The binder covers a largely helical surface of cob(I)yrinic acid a,c-diamide adenosyltransferase from Alteromonas, where aromatic and aliphatic side chains lie beside acidic residues and a small polar loop.

Target sequence: MKIYTRTGDKGSTQIYADKAVRVDKDDLVVQSYGDMDELNSHIGLLAAYVAARHKPMLHDIQRNLFQAGFAISASSTLTQTDVENLETLIDSITNKMQPNTTFVLPGGSKAAAQAHVCRAVCRRAERAVISLSKHYEVPEVVHAYLNRLSDFLFTFARFMNVEAGVEETKV

Starting binder: SNGKKVTKASRRRAKRISKYYLKRIKKAKSVSEALSLLKRAVRKIRAEGYDEEINRLQVKVYQLFLKMADKLSS

Modelled complex:
Amino acid sequence: MKIYTRTGDKGSTQIYADKAVRVDKDDLVVQSYGDMDELNSHIGLLAAYVAARHKPMLHDIQRNLFQAGFAISASSTLTQTDVENLETLIDSITNKMQPNTTFVLPGGSKAAAQAHVCRAVCRRAERAVISLSKHYEVPEVVHAYLNRLSDFLFTFARFMNVEAGVEETKV
Amino acid sequence: SNGKKVTKASRRRAKRISKYYLKRIKKAKSVSEALSLLKRAVRKIRAEGYDEEINRLQVKVYQLFLKMADKLSS
């Protein structure tokens, strides 16, 4: 990227950006794998907190997180259908809950609190993969999956409080 | 799935390719080099039609990338 034609600050940024691109590509791959591995571990912990009927779906998400990593490295079975499956889960769960227009603190039951932790880590993993994609080809389905997964985890956190009968704390 | 069956010879060749490339990936001096080797290995294994071996190789390499990440970051 060459942007010296904008401003003096952008000219200095261009020089640092070129150097950073050469060094950061391998670091950004490492960061992306590390963040996705951490997310996967947190979802494993979430699976330990939820009722047995929810565990298979969370394990499928964990398998899809491996596939997201494989899509970055070489070859993956992750497809738009996996994104649509998350959307179906979101819609199904949303239909079981009353609308809530109030902003609430992330927390509640142990499962809900952990789902919020997963959501935050998922958003960090997405940012790392977005940064990587500036210097390395990342399939769009990886971005779509991580983005939708954070939406699912928010919805699931809400659902875990509904199932536990726990009232969420307003901001 | 319906259709294509993988022969014993193709499975054996796929596993040989996987072993060959995993040795080279373990010796890679950068993540970029390891990625290049892995992509080449995957293309060759897919040509044999034994995609189960692609998943096995990628799981092993995923673990190596995490270890390489720790080593390269230190």
């Amino acid at each position: 990227m060459k942007i010296y034609t904008r401003t003096g600050d952008k000219g200095s940024t261009q020089i640092y950006a070129d150097k950073a691109v050469r060094v950061d590509k391998d670091d950004l791959v490492v960061q992306s794998y590390g963040d996705m591995d951490e997310l996967n571990s947190h979802i494993g912990l979430l699976a330990a907190y939820v009722a047995a009927r929810h565990k298979p779906m969370l394990h499928d998400i964990q398998r899809n997180l491996f596939q997201a990593g494989f899509a970055i490295s070489a070859s993956s079975t992750l497809t738009q259908t996996d994104v649509e499956n998350l959307e179906t889960l979101i819609d199904s769960i949303t239909n079981k809950m009353q609308p809530n227009t109030t902003f609430v603190l992330p927390g509640g039951s142990k499962a809900a609190a952990q789902a919020h932790v997963c959501r935050a880590v998922c958003r960090r993993a997405e940012r790392a993969v977005i940064s990587l994609s500036k210097h390395y080809e990342v399939p769009e389905v990886v971005h779509a999956y991580l983005n939708r997964l954070s939406d699912f985890l928010f919805t699931f956190a809400r659902f875990m409080n509904v199932e536990a009968g726990v009232e969420e704390t307003k901001v | 799935s319906n259709g294509k069956k993988v022969t014993k010879a193709s499975r054996r060749r796929a596993k040989r390719i996987s072993k060959y490339y995993l040795k080279r990936i373990k010796k890679a001096k950068s993540v970029s080099e390891a990625l290049s080797l892995l992509k080449r290995a995957v293309r060759k294994i897919r040509a044999e039609g034994y995609d189960e071996e692609i998943n096995r190789l990628q799981v092993k390499v995923y673990q190596l990338f995490l270890k390489m990440a720790d080593k390269l970051s230190s």

Binder helix 2 runs from target Asp26 toward Ser73 and Ser75, while helix 3 covers target Tyr33, Phe66 and Phe70. All structures are modeled, and each binding outcome is predicted from their interface scores rather than measured. Replacements are always in the binder.

Leucine 38 to glutamine is predicted to weaken binding relative to the starting design. This helix 2 position keeps its contact with target Ala74 but trades packing against Ser73 for a hydrogen bond, which may not repay the cost of burying an amide.

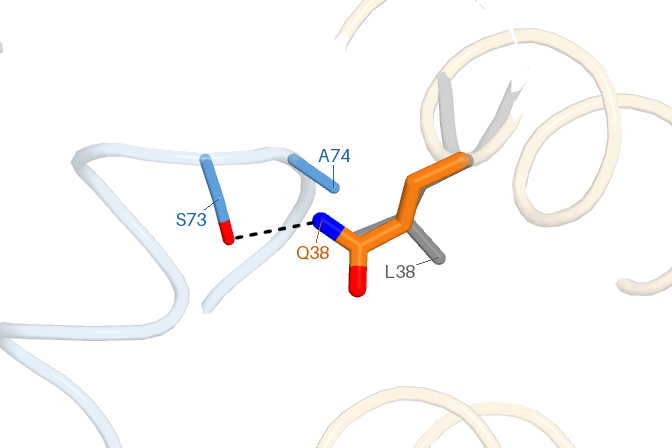
Leucine 38 to glutamine beside target Ser73 and Ala74, with the old side chain gray, the new one orange and target residues blue. These views use one predicted model apiece and draw its polar contacts as dashes; the text follows the consensus of the predictions, so the two can differ.

A mutant combining asparagine 55 to aspartate, glutamine 58 to leucine and aspartate 70 to phenylalanine, all in helix 3, is superior by the score. Leu58 gives up glutamine's hydrogen bond to the target Ser75 backbone but stays against target Phe70, plausibly a good partner for a nonpolar side chain. Asp55 only grazes target Gln67, and the new phenylalanine finds no consistent partner. Their contributions cannot be separated, and all three enter the running best.

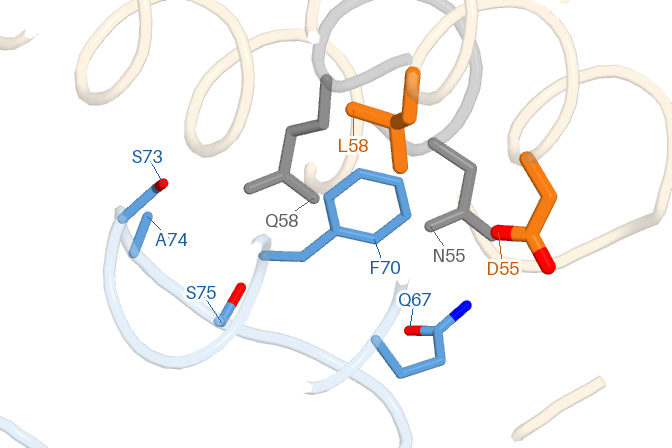
Glutamine 58 to leucine and asparagine 55 to aspartate near target Gln67, Phe70 and Ser75.

Leucine 38 to isoleucine with alanine 69 to serine is predicted to destabilize the complex greatly. Ile38 still meets target Ser73, while Ser69 in helix 3 loses a faint contact with target Val30. The binder shifts, and its Leu35 leaves target Tyr33, so the penalty may reflect poorer overall seating.

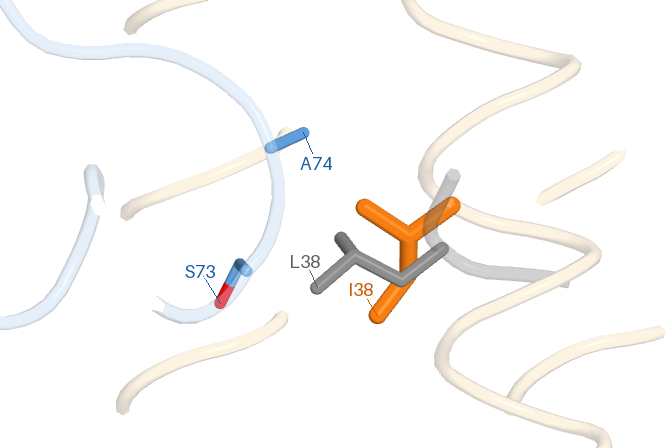
Leucine 38 to isoleucine near target Ser73 and Ala74, with the old binder superimposed on the new pose.

Leucine 35 to isoleucine is inferior by the score. This helix 2 side chain keeps target Val29 but exchanges Tyr33 and Tyr136 for Asp26. Branching closer to the backbone probably limits its reach toward the two rings.

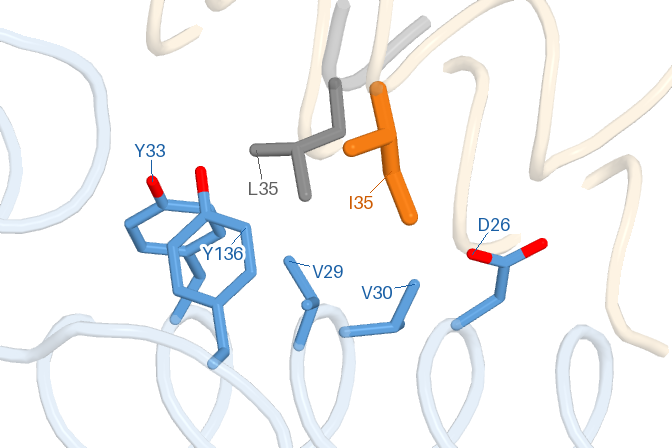
Leucine 35 to isoleucine among target Asp26, Val29, Tyr33 and Tyr136.

Pairing leucine 35 to valine with leucine 38 to methionine is predicted to weaken binding sharply. Val35 reaches only target Val29, and Met38 merely brushes target Ser73. Both changes appear to loosen the packing of helix 2.

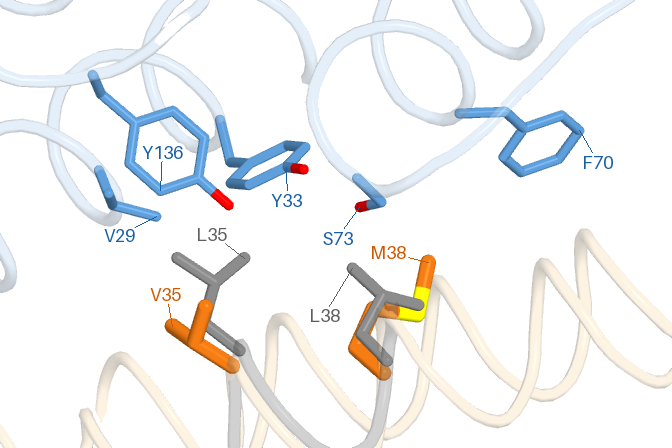
Leucine 35 to valine and leucine 38 to methionine near target Val29, Tyr33, Ser73 and Tyr136.

Arginine 46 to tyrosine, in helix 2, is predicted to strengthen binding. Like the arginine in the running best, tyrosine hydrogen-bonds to target Gln67, but it also lies against target Phe70, Ser75 and Ser76. Adding packing without sacrificing the polar link likely explains the gain, and Tyr46 is carried forward.

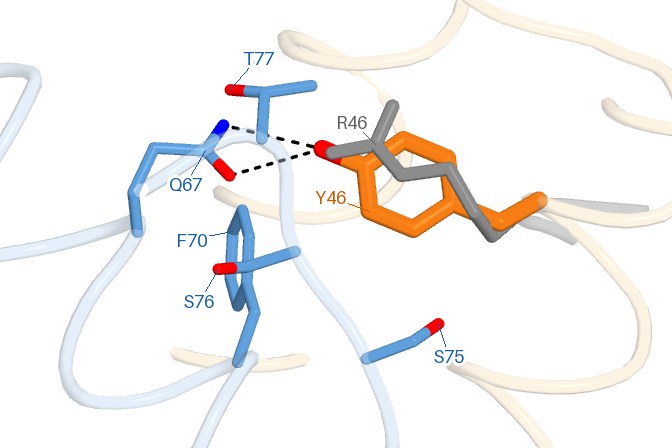
Arginine 46 to tyrosine beside target Gln67, Phe70, Ser75 and Ser76.

With leucine 35 to isoleucine and tyrosine 46 to phenylalanine, the mutant is far inferior by the score. Ile35 again misses both target tyrosines. Phe46 preserves the ring's packing but has no hydroxyl to bond with target Gln67. Since Ile35 alone costs less in the earlier background, the missing hydroxyl probably adds to the penalty.

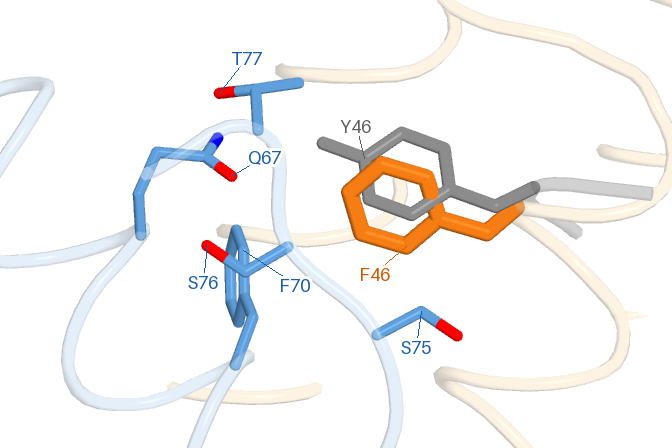
Tyrosine 46 to phenylalanine near target Gln67, Phe70 and Ser75 through Thr77.

Serine 32 to alanine together with tyrosine 62 to histidine is predicted to stabilize the complex. Ala32 in helix 2 gives up hydrogen bonding to target Asp26 and rests against Arg22. His62 in helix 3 releases target Phe66 and Gly69, retains Tyr33 and Phe70, and hydrogen-bonds to Ser73. Binder Lys39 also gains bonds to the target backbone at Ile72 and Ser73. The smaller ring may let this polar network form, although neither replacement is tested alone. Both join the running best.

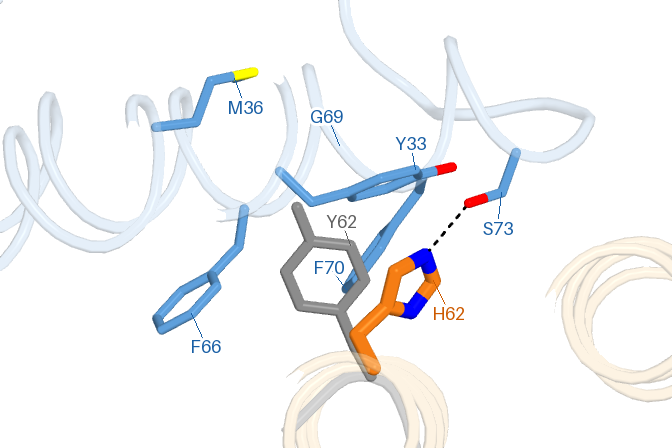
Tyrosine 62 to histidine among target Tyr33, Phe66, Gly69, Phe70 and Ser73.

Alanine 32 to glycine plus aspartate 55 to alanine is predicted to weaken binding substantially. Gly32 loses the contact with target Arg22 and may make its helix less stable. Ala55 cannot keep the hydrogen bond that aspartate now makes to target Gln67, and binder Tyr46 also disengages from target Gln67 and Phe70.

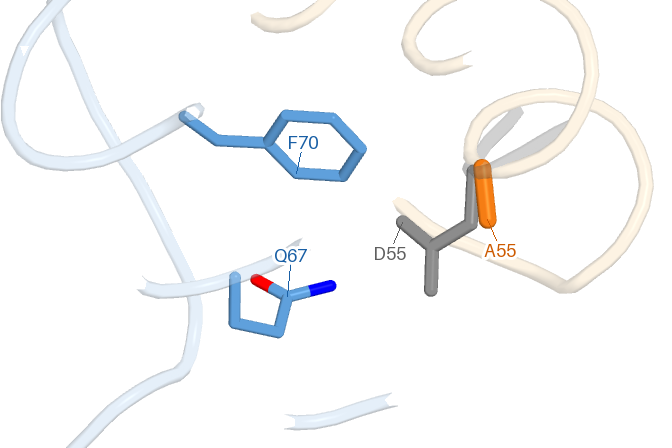
Aspartate 55 to alanine beside target Gln67 and Phe70.

The mutant carrying lysine 39 to arginine, tyrosine 46 to arginine and histidine 62 to methionine is far inferior by the score. The original residues all hydrogen-bond to the target, at Gln67, Ile72 or Ser73. The mutant cannot be placed reliably, so its contacts offer no explanation.

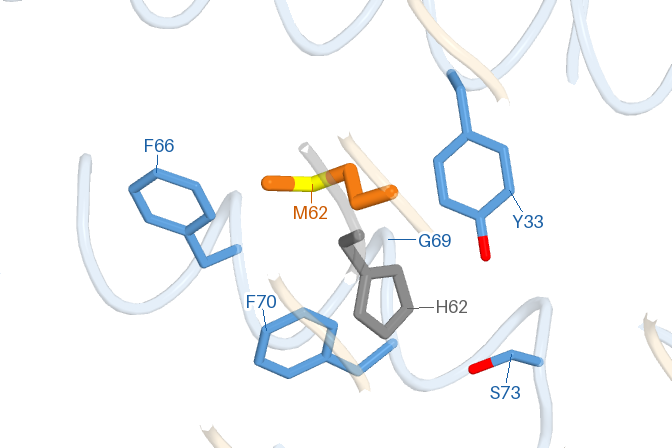
Histidine 62 to methionine with target Tyr33, Phe70 and Ser73.

Lysine 39 to arginine alone leaves predicted binding essentially unchanged. From helix 2, arginine makes the same bonds to the backbone of target Ile72 and Ser73, suggesting that either long cationic donor serves. The preceding loss therefore probably involves binder position 46, 62 or both. The running best keeps lysine.

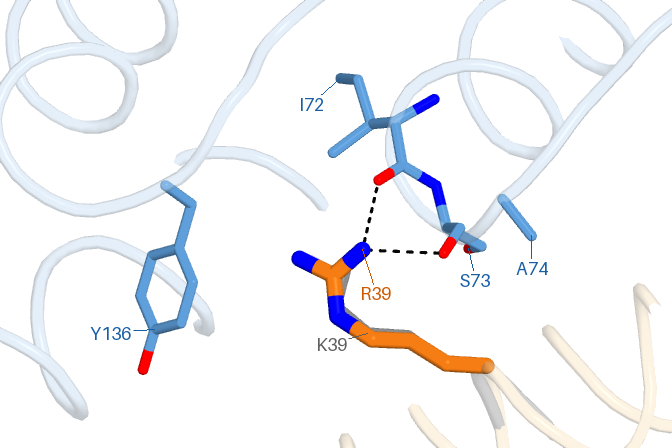
Lysine 39 to arginine beside target Ile72 and Ser73.

Combining valine 42 to isoleucine, valine 59 to glutamine and phenylalanine 65 to leucine is predicted to destabilize the complex severely. Beforehand, Val42 in helix 2 meets target Ser73 and Ala74; in helix 3, Val59 covers target Phe66 and Phe70, and Phe65 covers target Val29 and Tyr33. Disrupted nonpolar packing is plausible, but the new arrangement is too uncertain to interpret.

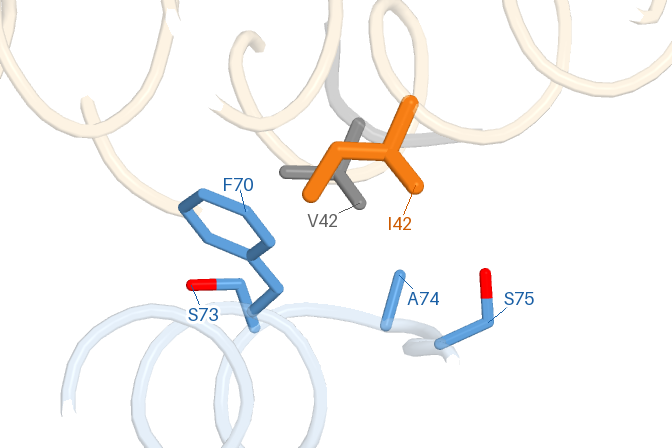
Valine 42 to isoleucine near target Ser73 and Ala74, with the mutant superimposed on the earlier pose.

Valine 42 to isoleucine with tyrosine 46 to alanine is markedly inferior by the score. Ile42 adds contact with target Phe70, but Ala46 forfeits the ring's packing and its bond to target Gln67. Binder His62 also loses its bond to target Ser73. Removing the tyrosine is a likely cause, though crowding by isoleucine cannot be excluded.

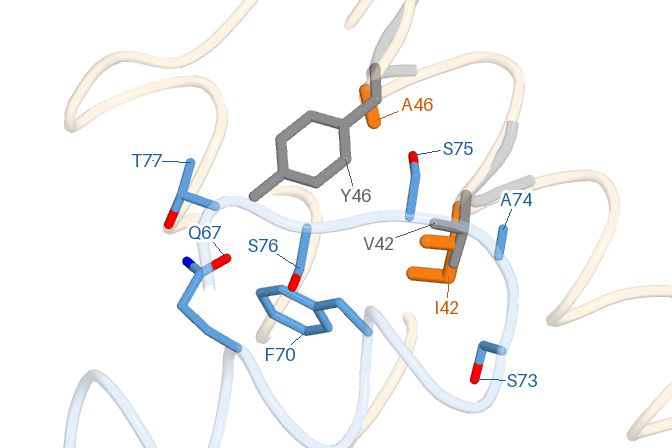
Valine 42 to isoleucine and tyrosine 46 to alanine near target Gln67, Phe70, Ser73 and Ser75.

For leucine 38 to proline, tyrosine 50 to alanine and glutamine 63 to phenylalanine, the prediction is much weaker binding. In the running best, Leu38 contacts target Tyr33 and Ser73, the loop residue Tyr50 meets target Thr77, and Gln63 in helix 3 skims target Asp37 and Phe66. Proline may distort helix 2, but without a dependable model the cause remains unresolved.

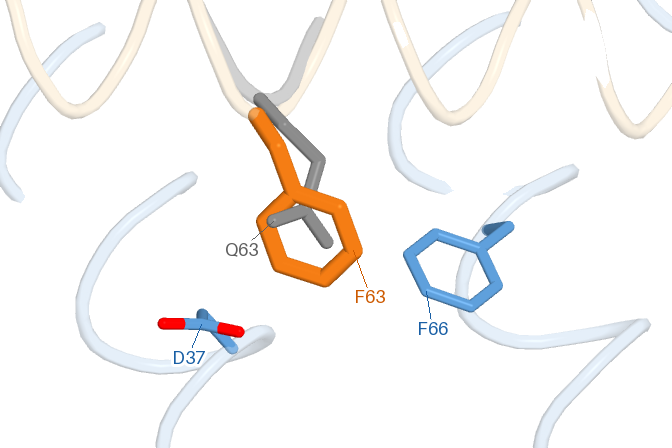
Glutamine 63 to phenylalanine with target Asp37 and Phe66.

A helix 3 mutant with aspartate 55 to leucine, valine 59 to tyrosine and leucine 66 to isoleucine is predicted to destabilize the complex greatly. Leu55 cannot hydrogen-bond to target Gln67, and Tyr59 loses target Phe70. Ile66 keeps target Asp37 but no longer reaches Tyr33 or Gly34. Any of these losses could contribute.

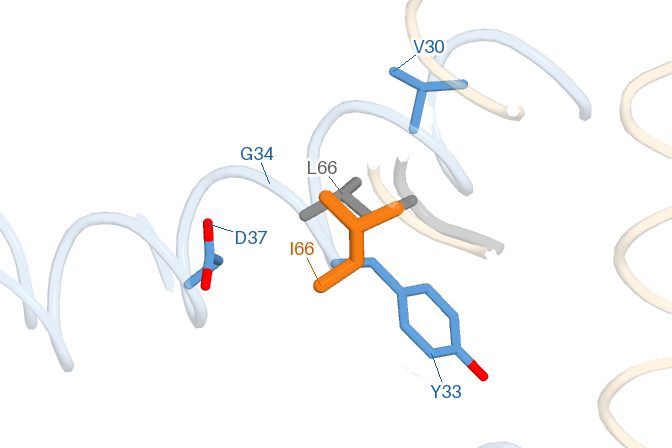
Leucine 66 to isoleucine beside target Tyr33, Gly34 and Asp37.

On its own, valine 59 to tyrosine is far inferior by the score. Tyrosine retains target Phe66 but not Phe70, and binder Asp55 and His62 lose their bonds to target Gln67 and Ser73, respectively. The ring seems too bulky for this site and could account for much of the preceding result.

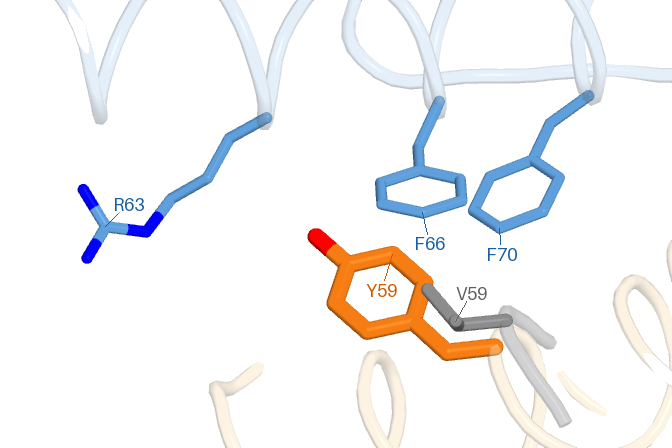
Valine 59 to tyrosine near target Arg63, Phe66 and Phe70.

Together, valine 31 to histidine, leucine 58 to methionine and phenylalanine 70 to isoleucine are predicted to weaken binding greatly. His31 in helix 2 trades packing against target Asp26 and Val29 for a hydrogen bond to Asp27. Met58 still meets target Phe70, while Ile70 lacks the contact that the binder's phenylalanine now makes with target Val30. Thinner coverage of the two target valines may be responsible, though no replacement is isolated.

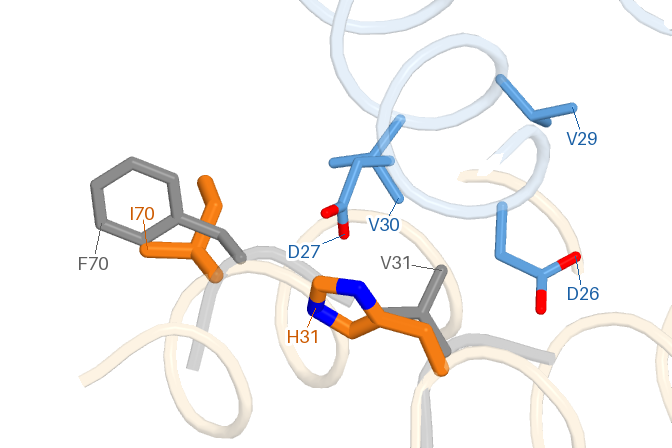
Valine 31 to histidine and phenylalanine 70 to isoleucine near target Asp26, Asp27, Val29 and Val30.

The overall best design carries Ala32, Tyr46, Asp55, Leu58, His62 and Phe70. It is far superior to the start by the score, and its interface is modeled with confidence.

Final binder: SNGKKVTKASRRRAKRISKYYLKRIKKAKSVAEALSLLKRAVRKIYAEGYDEEIDRLLVKVHQLFLKMAFKLSS

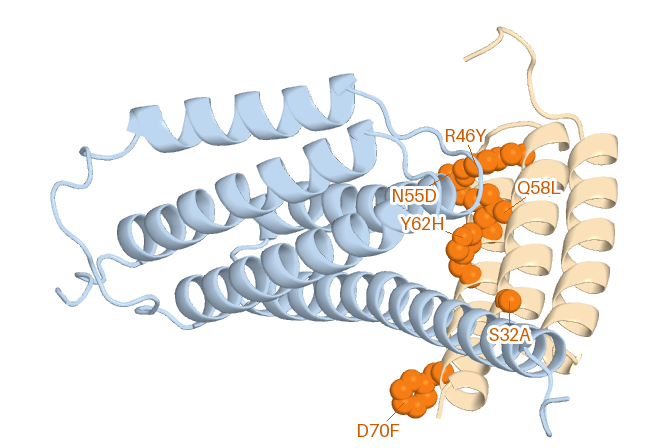
The final complex, with the target pale blue, the binder pale orange and side chains that differ from the start as orange spheres.

Against this target, the predictions favor two helices with closely fitted nonpolar side chains. Binder Leu35 reaches target Tyr33 and Tyr136, Leu38 spans target Tyr33 and Ser73, and a compact Val59 fits against target Phe66 and Phe70. Binder Val31, Ala32, Val42, Leu58, Phe65, Leu66 and Phe70 extend the packing, although their evidence comes only from combined replacements.

The favored polar contacts center on target Gln67 and Ser73. Tyrosine at binder position 46 both packs and bonds to Gln67, alongside binder Asp55. Histidine at 62 bonds to target Ser73, and lysine or arginine at 39 engages the neighboring target backbone. The predictions disfavor beta-branched residues at 35, glutamine at 38 and a bulky ring at 59, as well as combinations that remove the ring or hydroxyl at 46 or introduce glycine or proline into helix 2.